# Tuning an antibody Fv against a SpoVG family protein

The target is a SpoVG family protein from Agathobacter rectalis: MDISVKLGLTKGDSNVKALATVTIDNQFAIHGLKVVEGKKGDFIAYPSQKKADGSYADVAHPVTAEARQAINDAVIAAYDKAREKAAEVAKEDVEPER

The starting Fv, with heavy (HC) and light (LC) chains each numbered sequentially: VH: QVQLVQSGAEVKKPGSSVKVSCKASGGSISKFSISWVRQAPGQGLEWMGWILPKDGIYNYAQKFQGRVIITADESSNTAYMELNSLKSEDTAVYYCAKNQKVEEEIKGKKKKVRKNIWGQGTMVTVSS VL: DIVLTQTPLSLPVSLGDQASISCRSSQSTLDSDGYSLFHWYLQKPGQSPKLLIYKVSYRESGVPDRFSGSGSGTDFTLKISRVEAEDLGVYFCSQLEPLLRRTFGAGTKLELK

The two are predicted to dock like this:
């Protein structure tokens, strides 16, 4: 299962640190994944929809442990890379190349 | 010789969307961030967001979360800013900006330096 | 959010005058390496903004020596030793937060008396 990630960093009023879109096998895209800061570390929240009674139902989620782990790992890796890249770009924007 | 050339002025109605293009010439858009900044008439500068086209990483200002979409197309060397659900207060000149490495001769030697490059701006007018 | 407060908002001058523009940040602008990612832009009438000074005190390529930047922590100053006609316009201070979030000051209009 090939997973690619597009990731938007966010600094909102919540514990949501990023928004992600994953594309599976270059064929199927899932929007609205979130990187969320939890007490036990960062975790992935899958797209959900608020019901009339105020509860949430998932719109899209992995149904096997292997698929969940693969998607979670890919999104967390993309998040870590985005943070490192943002810091690197800040330095490149203002320093000449040697 | 690097330039950013933006699409032409637009007049829009409230509730509609606008998509402004920013085409790079003399350099690739993929190596550095591309930022979008707007300026309402007679007002200051307001940062909207940026994208790293090569990495698929972006960041939007909180004010524009949910309304702005910043994208890039490497094959056409063009970045885009789309702003949805337009209001009259979105009337502004919209700029793209990036950094670019250029060669300069300094004390008889060619050196690569980083220059900050801005597009010419795109006026978007939102009126009922 | 970091707020940048520029003073003055309007600065009338005669050509040849010394000019000084202040910008105060609501929070420290230091990066992880101890550098302030604090910049100055000039926007001349009818033109796009141009980067003038980056990282507090470094001049962008092609910027004359009469421009100098200084400051630390939360207080920053742009000075022009001898104002020329080409220097007229609106000056914006700017800072870059971690994760490349940027804010601008409200601007200072440098104009002839």
């Amino acid at each position: 299962m090939d997973i690619s990630v597009k990731l938007g960093l966010t600094k909102g009023d919540s514990n949501v640190k990023a928004l992600a879109t994953v594309t599976i096998d270059n064929q199927f895209a899932i929007h609205g994944l979130k990187v969320v800061e939890g007490k036990k570390g960062d975790f992935i929240a899958y797209p959900s929809q608020k019901k009339a009674d105020g509860s949430y139902a998932d719109v899209a989620h992995p149904v096997t442990a292997e698929a969940r782990q693969a998607i979670n790992d890919a999104v967390i890796a993309a998040y870590d890379k985005a943070r490192e890249k943002a810091a690197e770009v800040a330095k490149e924007d203002v320093e000449p190349e040697r | 010789q690097v330039q950013l050339v933006q699409s032409g002025a637009e007049v829009k109605k409230p509730g509609s969307s606008v998509k402004v293009s920013c085409k790079a010439s003399g350099g690739s858009i993929s190596k550095f961030s591309i930022s979008w900044v707007r300026q309402a008439p007679g007002q200051g500068l307001e940062w909207m967001g940026w994208i790293l086209p090569k990495d698929g990483i972006y960041n939007y200002a909180q004010k524009f979360q949910g309304r702005v979409i910043i994208t890039a197309d490497e094959s056409s060397n063009t970045a885009y800013m789309e702003l949805n659900s337009l209001k009259s207060e979105d009337t502004a000149v919209y700029y793209c900006a990036k950094n670019q490495k250029v060669e300069e001769e300094i004390k008889g030697k060619k050196k690569k330096v980083r220059k900050n490059i801005w597009g010419q701006g795109t006026m978007v007018t939102v009126s009922s | 959010d970091i707020v940048l407060t520029q003073t003055p908002l309007s600065l009338p001058v005669s050509l040849g005058d010394q000019a000084s523009i202040s910008c105060r940040s609501s929070q420290s602008t230091l990066d992880s390496d101890g550098y302030s990612l604090f910049h100055w832009y000039l926007q001349k009438p009818g033109q796009s903004p141009k980067l003038l000074i980056y990282k507090v005190s470094y001049r962008e390529s092609g910027v004359p020596d009469r421009f100098s930047g200084s400051g630390s922590g939360t207080d920053f100053t742009l000075k022009i030793s001898r104002v020329e006609a080409e220097d007229l316009g609106v000056y914006f201070c700017s800072q870059l937060e971690p994760l490349l979030r940027r804010t601008f000051g409200a601007g200072t209009k440098l104009e002839l008396k």

All structures and binding outcomes here come from computational prediction, not from measurement.

## 1. HC Ser33Pro/HC Gly56Asp/LC Leu99Ile

In the starting design, our first parent, HC Gly56 in CDR-H2 hydrogen-bonds to target Leu7, backbone to backbone. HC Ser33 grazes target Val89, and LC Leu99 grazes target Leu9 and Ala86.

Computed against the parent, the variant is flat for binding and is set aside. HC Pro33, HC Asp56 and LC Ile99 pack against target Val89, Lys6 and Arg83 respectively, but the backbone bond disappears, perhaps cancelling any gain.

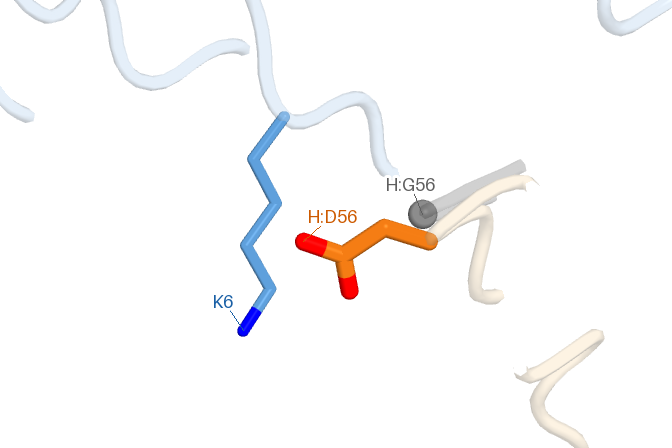
HC Gly56Asp beside target Lys6, with the old side chain gray, the new one orange and target residues blue. Throughout, dashed lines are the polar contacts of just the one model drawn; only those that persist from model to model count as bonds in the text.

## 2. HC Leu52Met/HC Gly56Asp/HC Lys112Leu

HC Leu52 rests on Lys85 and Val89 of the target helix, HC Gly56 bonds to target Leu7, and HC Lys112 has no stable contact.

Relative to the parent, the predicted interaction is stronger, so all three mutations carry forward. HC Met52 keeps both helix contacts, and HC Leu112 brushes target Glu97. This time HC Asp56 reaches target Lys6 while keeping the backbone bond. An acid beside a lysine plausibly helps, though no mutation is isolated.

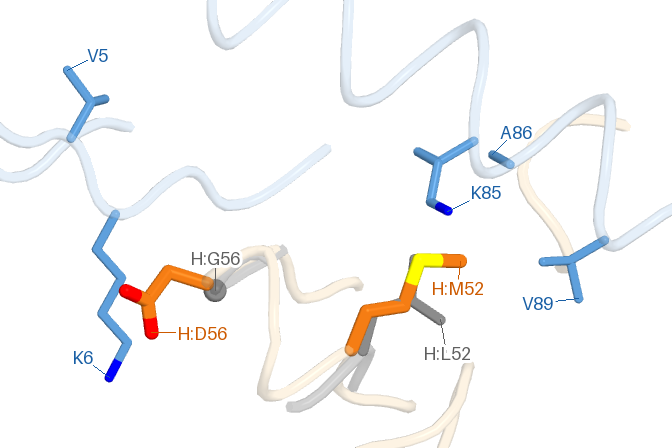
HC Leu52Met/HC Gly56Asp with target Val5, Lys6, Lys85, Ala86 and Val89.

## 3. HC Tyr58Phe/LC Leu37Ile/LC His39Phe

HC Tyr58 lies along target strand residues Lys6, Leu7 and Gly8, with backbone bonds to Leu7 and Leu9. LC Leu37 contacts target Ala90, and LC His39 hydrogen-bonds to target Glu92.

Next to the parent, this variant is predicted to bind worse. HC Phe58 and LC Ile37 preserve their contacts, whereas LC Phe39 loses target Glu92. Phenylalanine cannot donate that hydrogen bond, making it my main suspect.

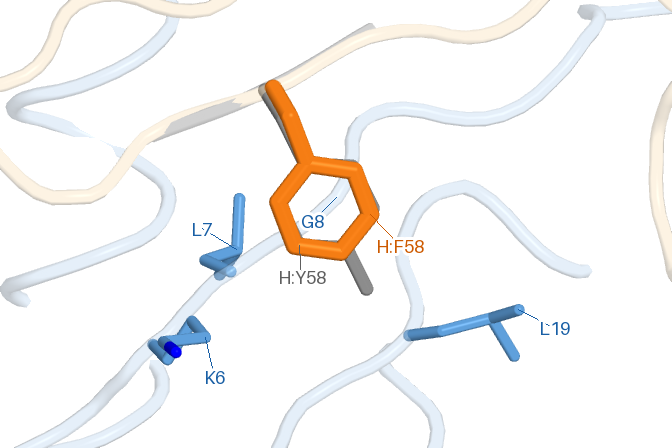
HC Tyr58Phe with target Lys6, Leu7, Gly8 and Leu19.

## 4. HC Lys110Leu

HC Lys110, in CDR-H3, has no lasting contact with the target.

My read on the prediction: probably no real difference in affinity, so the parent stays. The leucine finds no partner either, which likely explains the indifference.

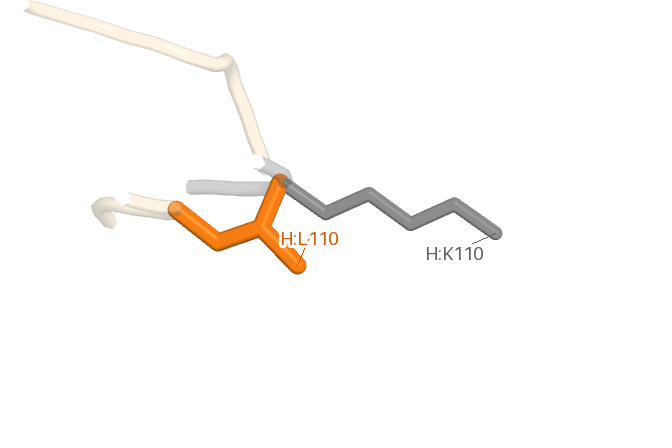
HC Lys110Leu, with no target residue near enough to draw.

## 5. HC Tyr58Asn/HC Arg114Tyr/LC Leu99Ile

HC Tyr58 pairs with the target strand, HC Arg114 leans on target Val94, and LC Leu99 on target Leu9.

The computed result is strongly negative for binding, and the Fv cannot be placed reliably. LC Leu99Ile was tolerated in variant 1, which points toward the HC mutations. Asparagine may offer too little surface to cover the strand.

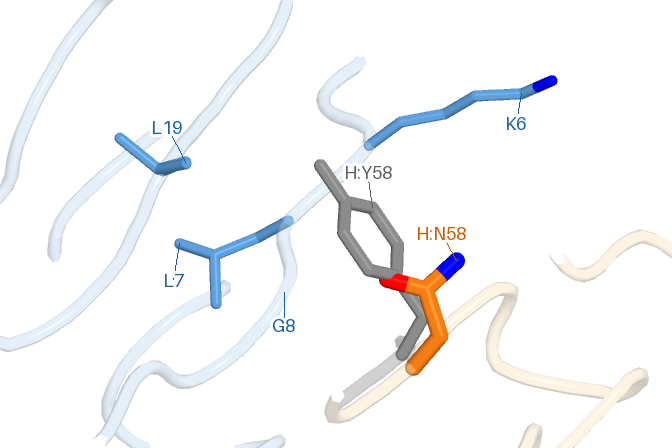
HC Tyr58Asn with target Lys6, Leu7, Gly8 and Leu19.

## 6. LC Pro98Leu

LC Pro98 sits in CDR-L3 without a stable target contact.

The mutation makes the modelled interaction stronger, and this becomes the parent. LC Leu98 also stays clear of the target. Elsewhere, LC Tyr54 gains a hydrogen bond to the target Val94 backbone, while packing on target Ala90 and Lys91 is reduced. Removing proline's backbone constraint might let the loop settle differently.

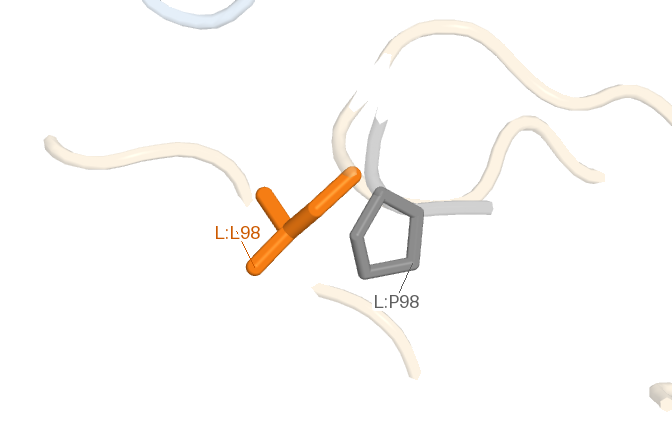
LC Pro98Leu, with no target residue within drawing range.

## 7. HC Asp55Asn/HC Tyr58Glu/LC Lys55Ser

HC Asp55 contacts target Lys85, HC Tyr58 follows the strand, and LC Lys55 contacts target Asp93.

This variant is expected to bind far worse than the parent. It docks differently: HC Glu58 leaves the strand for a backbone hydrogen bond to target Lys85, HC Asn55 skims target Glu88, and LC Ser55 makes no stable contact. Losing the ring and two complementary charges together probably undermines the original pose.

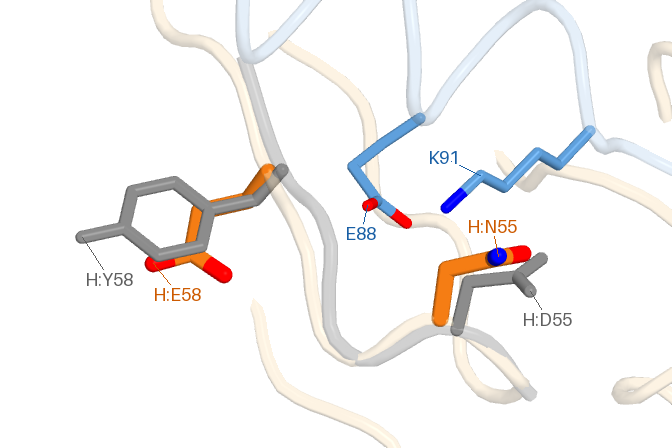
HC Asp55Asn/HC Tyr58Glu with target Glu88 and Lys91, the old binder overlaid on the new pose.

## 8. HC Phe32Lys/HC Tyr58Leu/LC Ser32Thr

HC Phe32 and LC Ser32 only brush target Glu92 and Lys91 respectively, while HC Tyr58 covers the strand.

Going by the prediction, this is probably a large loss in affinity. No trustworthy pose emerges. If HC Leu58 is responsible, hydrophobicity alone is insufficient: a flat ring may suit the surface over target Gly8, which has no side chain.

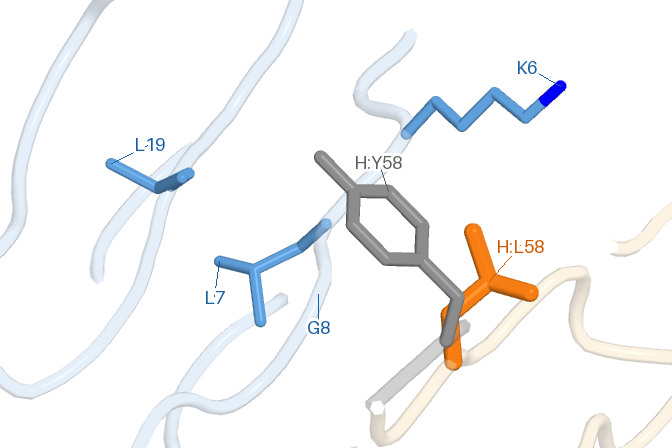
HC Tyr58Leu with target Lys6, Leu7, Gly8 and Leu19.

## 9. LC Ser36Met

LC Ser36, in CDR-L1, has no regular partner on the target.

Computed against the parent, the mutation is negative for binding. Methionine makes no stable contact either. LC Leu37 regains target Ala90, but LC Tyr54 and LC Lys55 release target Val94 and Asp93. The extra bulk may disturb the neighboring loop.

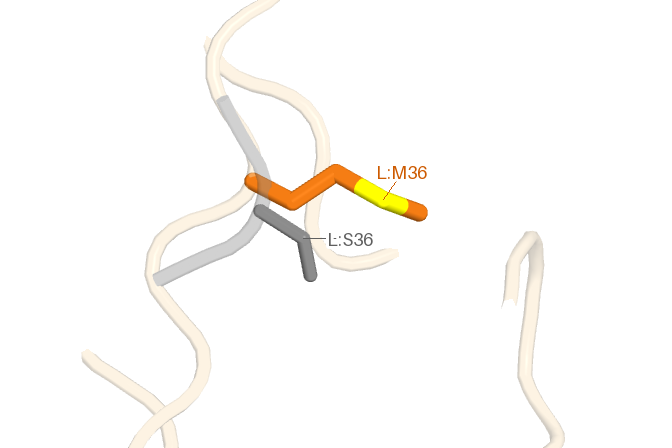
LC Ser36Met, with no target residue close enough to show.

## 10. HC Ile106Ala/LC Tyr58Gln/LC Leu100Trp

LC Leu100 nestles against target helix residues Ala86, Val89 and Ala90. LC Tyr58 grazes target Pro96 and Arg98, and HC Ile106 has no stable contact.

The predicted interaction is much weaker than the parent's. The pose shifts, LC Trp100 retains only target Ala86, and LC Gln58 loses touch with the target's tail. Tryptophan is plausibly too large for this shallow patch, though the other mutations may contribute.

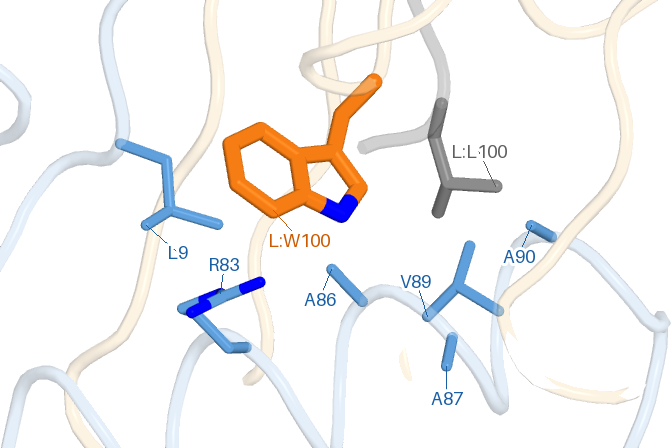
LC Leu100Trp with target Leu9, Arg83, Ala86, Ala87, Val89 and Ala90.

## 11. HC Arg114Leu

In this parent, HC Arg114 of CDR-H3 only skims target Glu92.

The variant is predicted to bind worse. Leucine does pack against target Glu92, but HC Ile57 loses target Leu9 and LC Lys55 loses target Asp93. I infer that positive charge suits this acidic stretch better than extra packing.

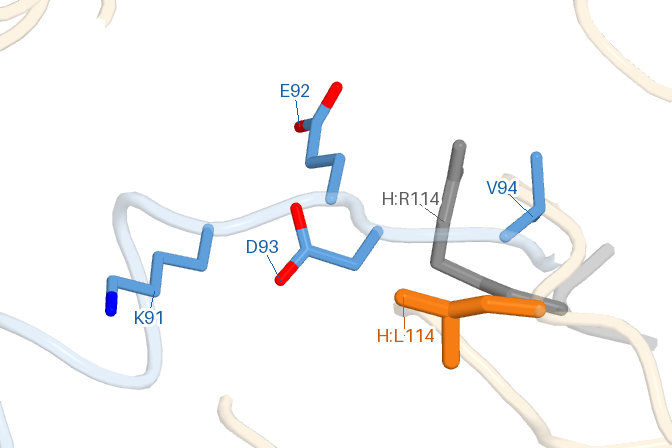
HC Arg114Leu with target Lys91, Glu92, Asp93 and Val94.

## 12. HC Asp55Glu/LC Tyr35Phe/LC Leu99Glu

HC Asp55 touches target Lys85, LC Leu99 packs against target Leu9, and LC Tyr35 has no stable contact.

My read on the modelling: probably a large drop in affinity. HC Glu55 and LC Glu99 form salt bridges to target Lys85 and Lys11, but target Leu9 loses HC Trp50, HC Ile57 and LC residue 99. Exposed salt bridges likely cannot repay the loss of that hydrophobic cluster.

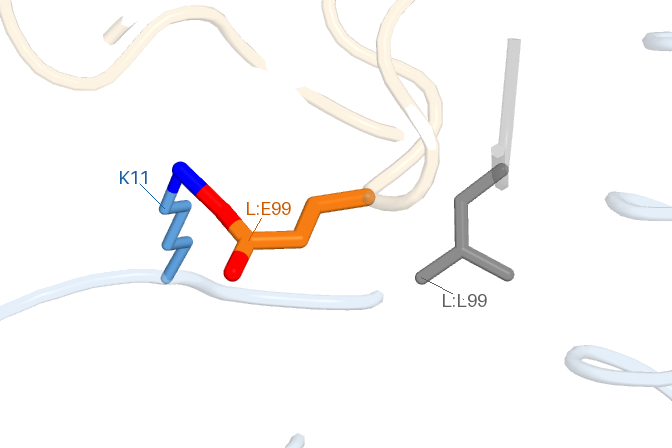
LC Leu99Glu with target Lys11, the old binder overlaid on the new pose.

## 13. LC Ser32Gly/LC Tyr58Gln/LC Glu97Met

LC Glu97 forms a salt bridge with target Lys11. LC Ser32 brushes target Lys91, and LC Tyr58 brushes target Pro96 and Arg98.

The computed outcome is sharply negative for binding. None of the replacements holds a contact. The broken salt bridge is an obvious candidate, but LC Tyr58Gln also appeared in variant 10 and could share the blame.

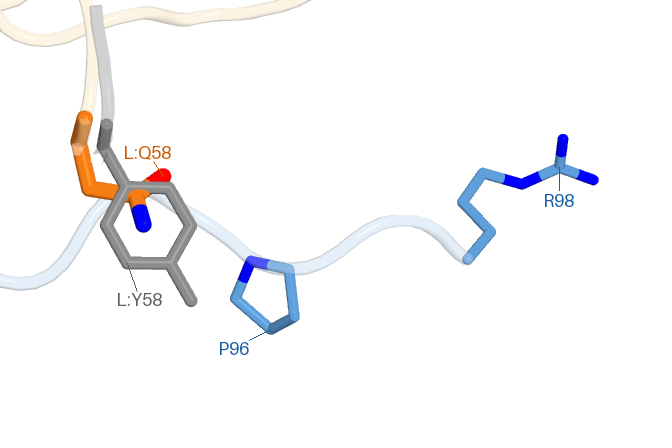
LC Tyr58Gln with target Pro96 and Arg98.

## 14. HC Ser33Lys/HC Pro53Ser/LC Tyr35Asp

None of these three residues has a stable target contact in the parent.

Together the mutations make the predicted interaction stronger, and all carry forward. HC Lys33 just reaches target Val89, the other two stay out of contact, and LC Tyr54 loses its bond to target Val94. The contacts don't explain this gain.

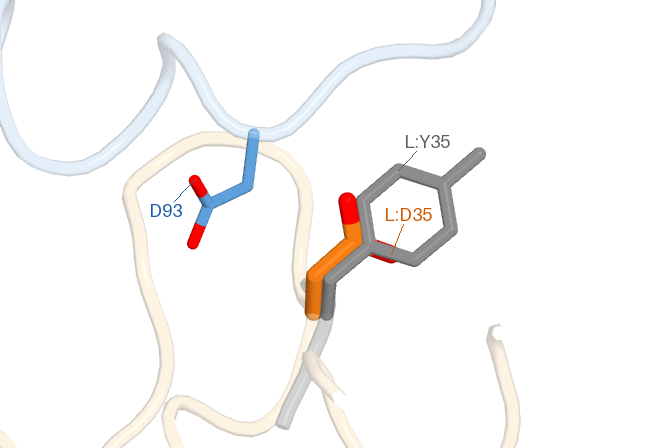
LC Tyr35Asp with target Asp93.

## 15. HC Asp55Glu/HC Glu103Tyr/LC Arg101Ile

HC Asp55 now forms a salt bridge with target Lys85, LC Arg101 packs against target Lys11, and HC Glu103 has no stable partner.

The variant is predicted to bind about as well as the parent, which stays. HC Glu55 keeps the bridge and LC Ile101 keeps the packing. Either acid seems acceptable at HC 55, which further implicates LC Leu99Glu in variant 12.

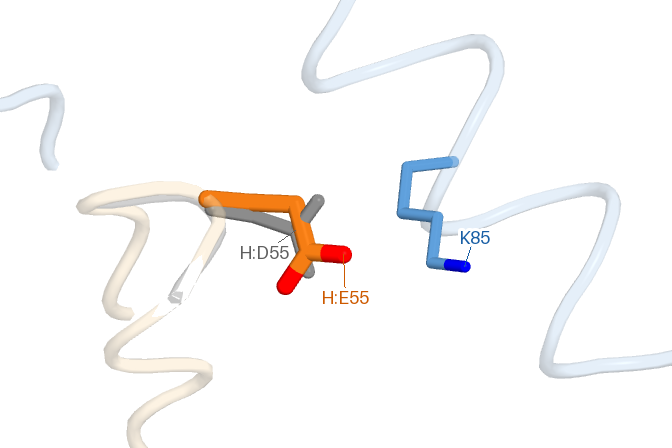
HC Asp55Glu with target Lys85.

## What this target wants

The best design is variant 14, which has a confidently modelled interface and is predicted to bind far better than the start: VH: QVQLVQSGAEVKKPGSSVKVSCKASGGSISKFKISWVRQAPGQGLEWMGWIMSKDDIYNYAQKFQGRVIITADESSNTAYMELNSLKSEDTAVYYCAKNQKVEEEIKGKKKLVRKNIWGQGTMVTVSS VL: DIVLTQTPLSLPVSLGDQASISCRSSQSTLDSDGDSLFHWYLQKPGQSPKLLIYKVSYRESGVPDRFSGSGSGTDFTLKISRVEAEDLGVYFCSQLELLLRRTFGAGTKLELK

It carries HC Ser33Lys/Leu52Met/Pro53Ser/Gly56Asp/Lys112Leu and LC Tyr35Asp/Pro98Leu.

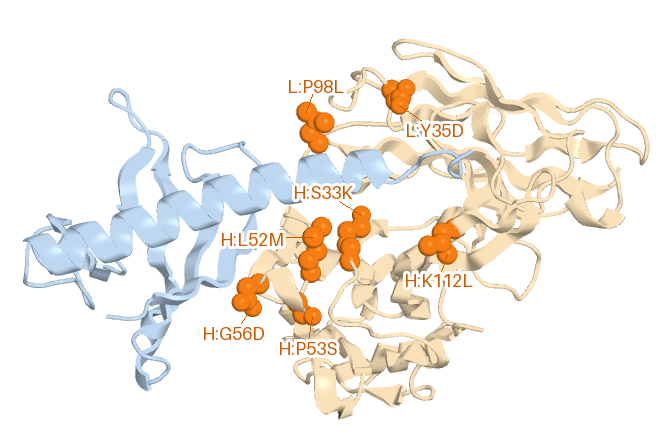
The final complex, with the target pale blue, the binder pale orange and mutated side chains as orange spheres.

The predictions favor CDR-H2 pairing with the target strand through the backbones of HC 56 and HC 58, with an aromatic side chain at HC 58. They also favor hydrophobic cover: HC Trp50, HC Ile57 and LC Leu99 around target Leu9, and medium-sized side chains such as HC Met52 and LC Leu100 on the helix.

Around that core, the favored design matches charges. Acids at HC 55, HC 56, LC 33 and LC 97 face target Lys85, Lys6, Lys91 and Lys11 respectively, while HC Arg114 meets target Glu92 and Asp93.

Single mutations support leucine over proline at LC 98, and argue against methionine at LC 36 and leucine at HC 114. With less certainty, since these came in combinations, the predictions disfavor nonaromatic residues at HC 58, charge at LC 99, bulk at LC 100, and removing LC His39, LC Tyr58 or LC Glu97.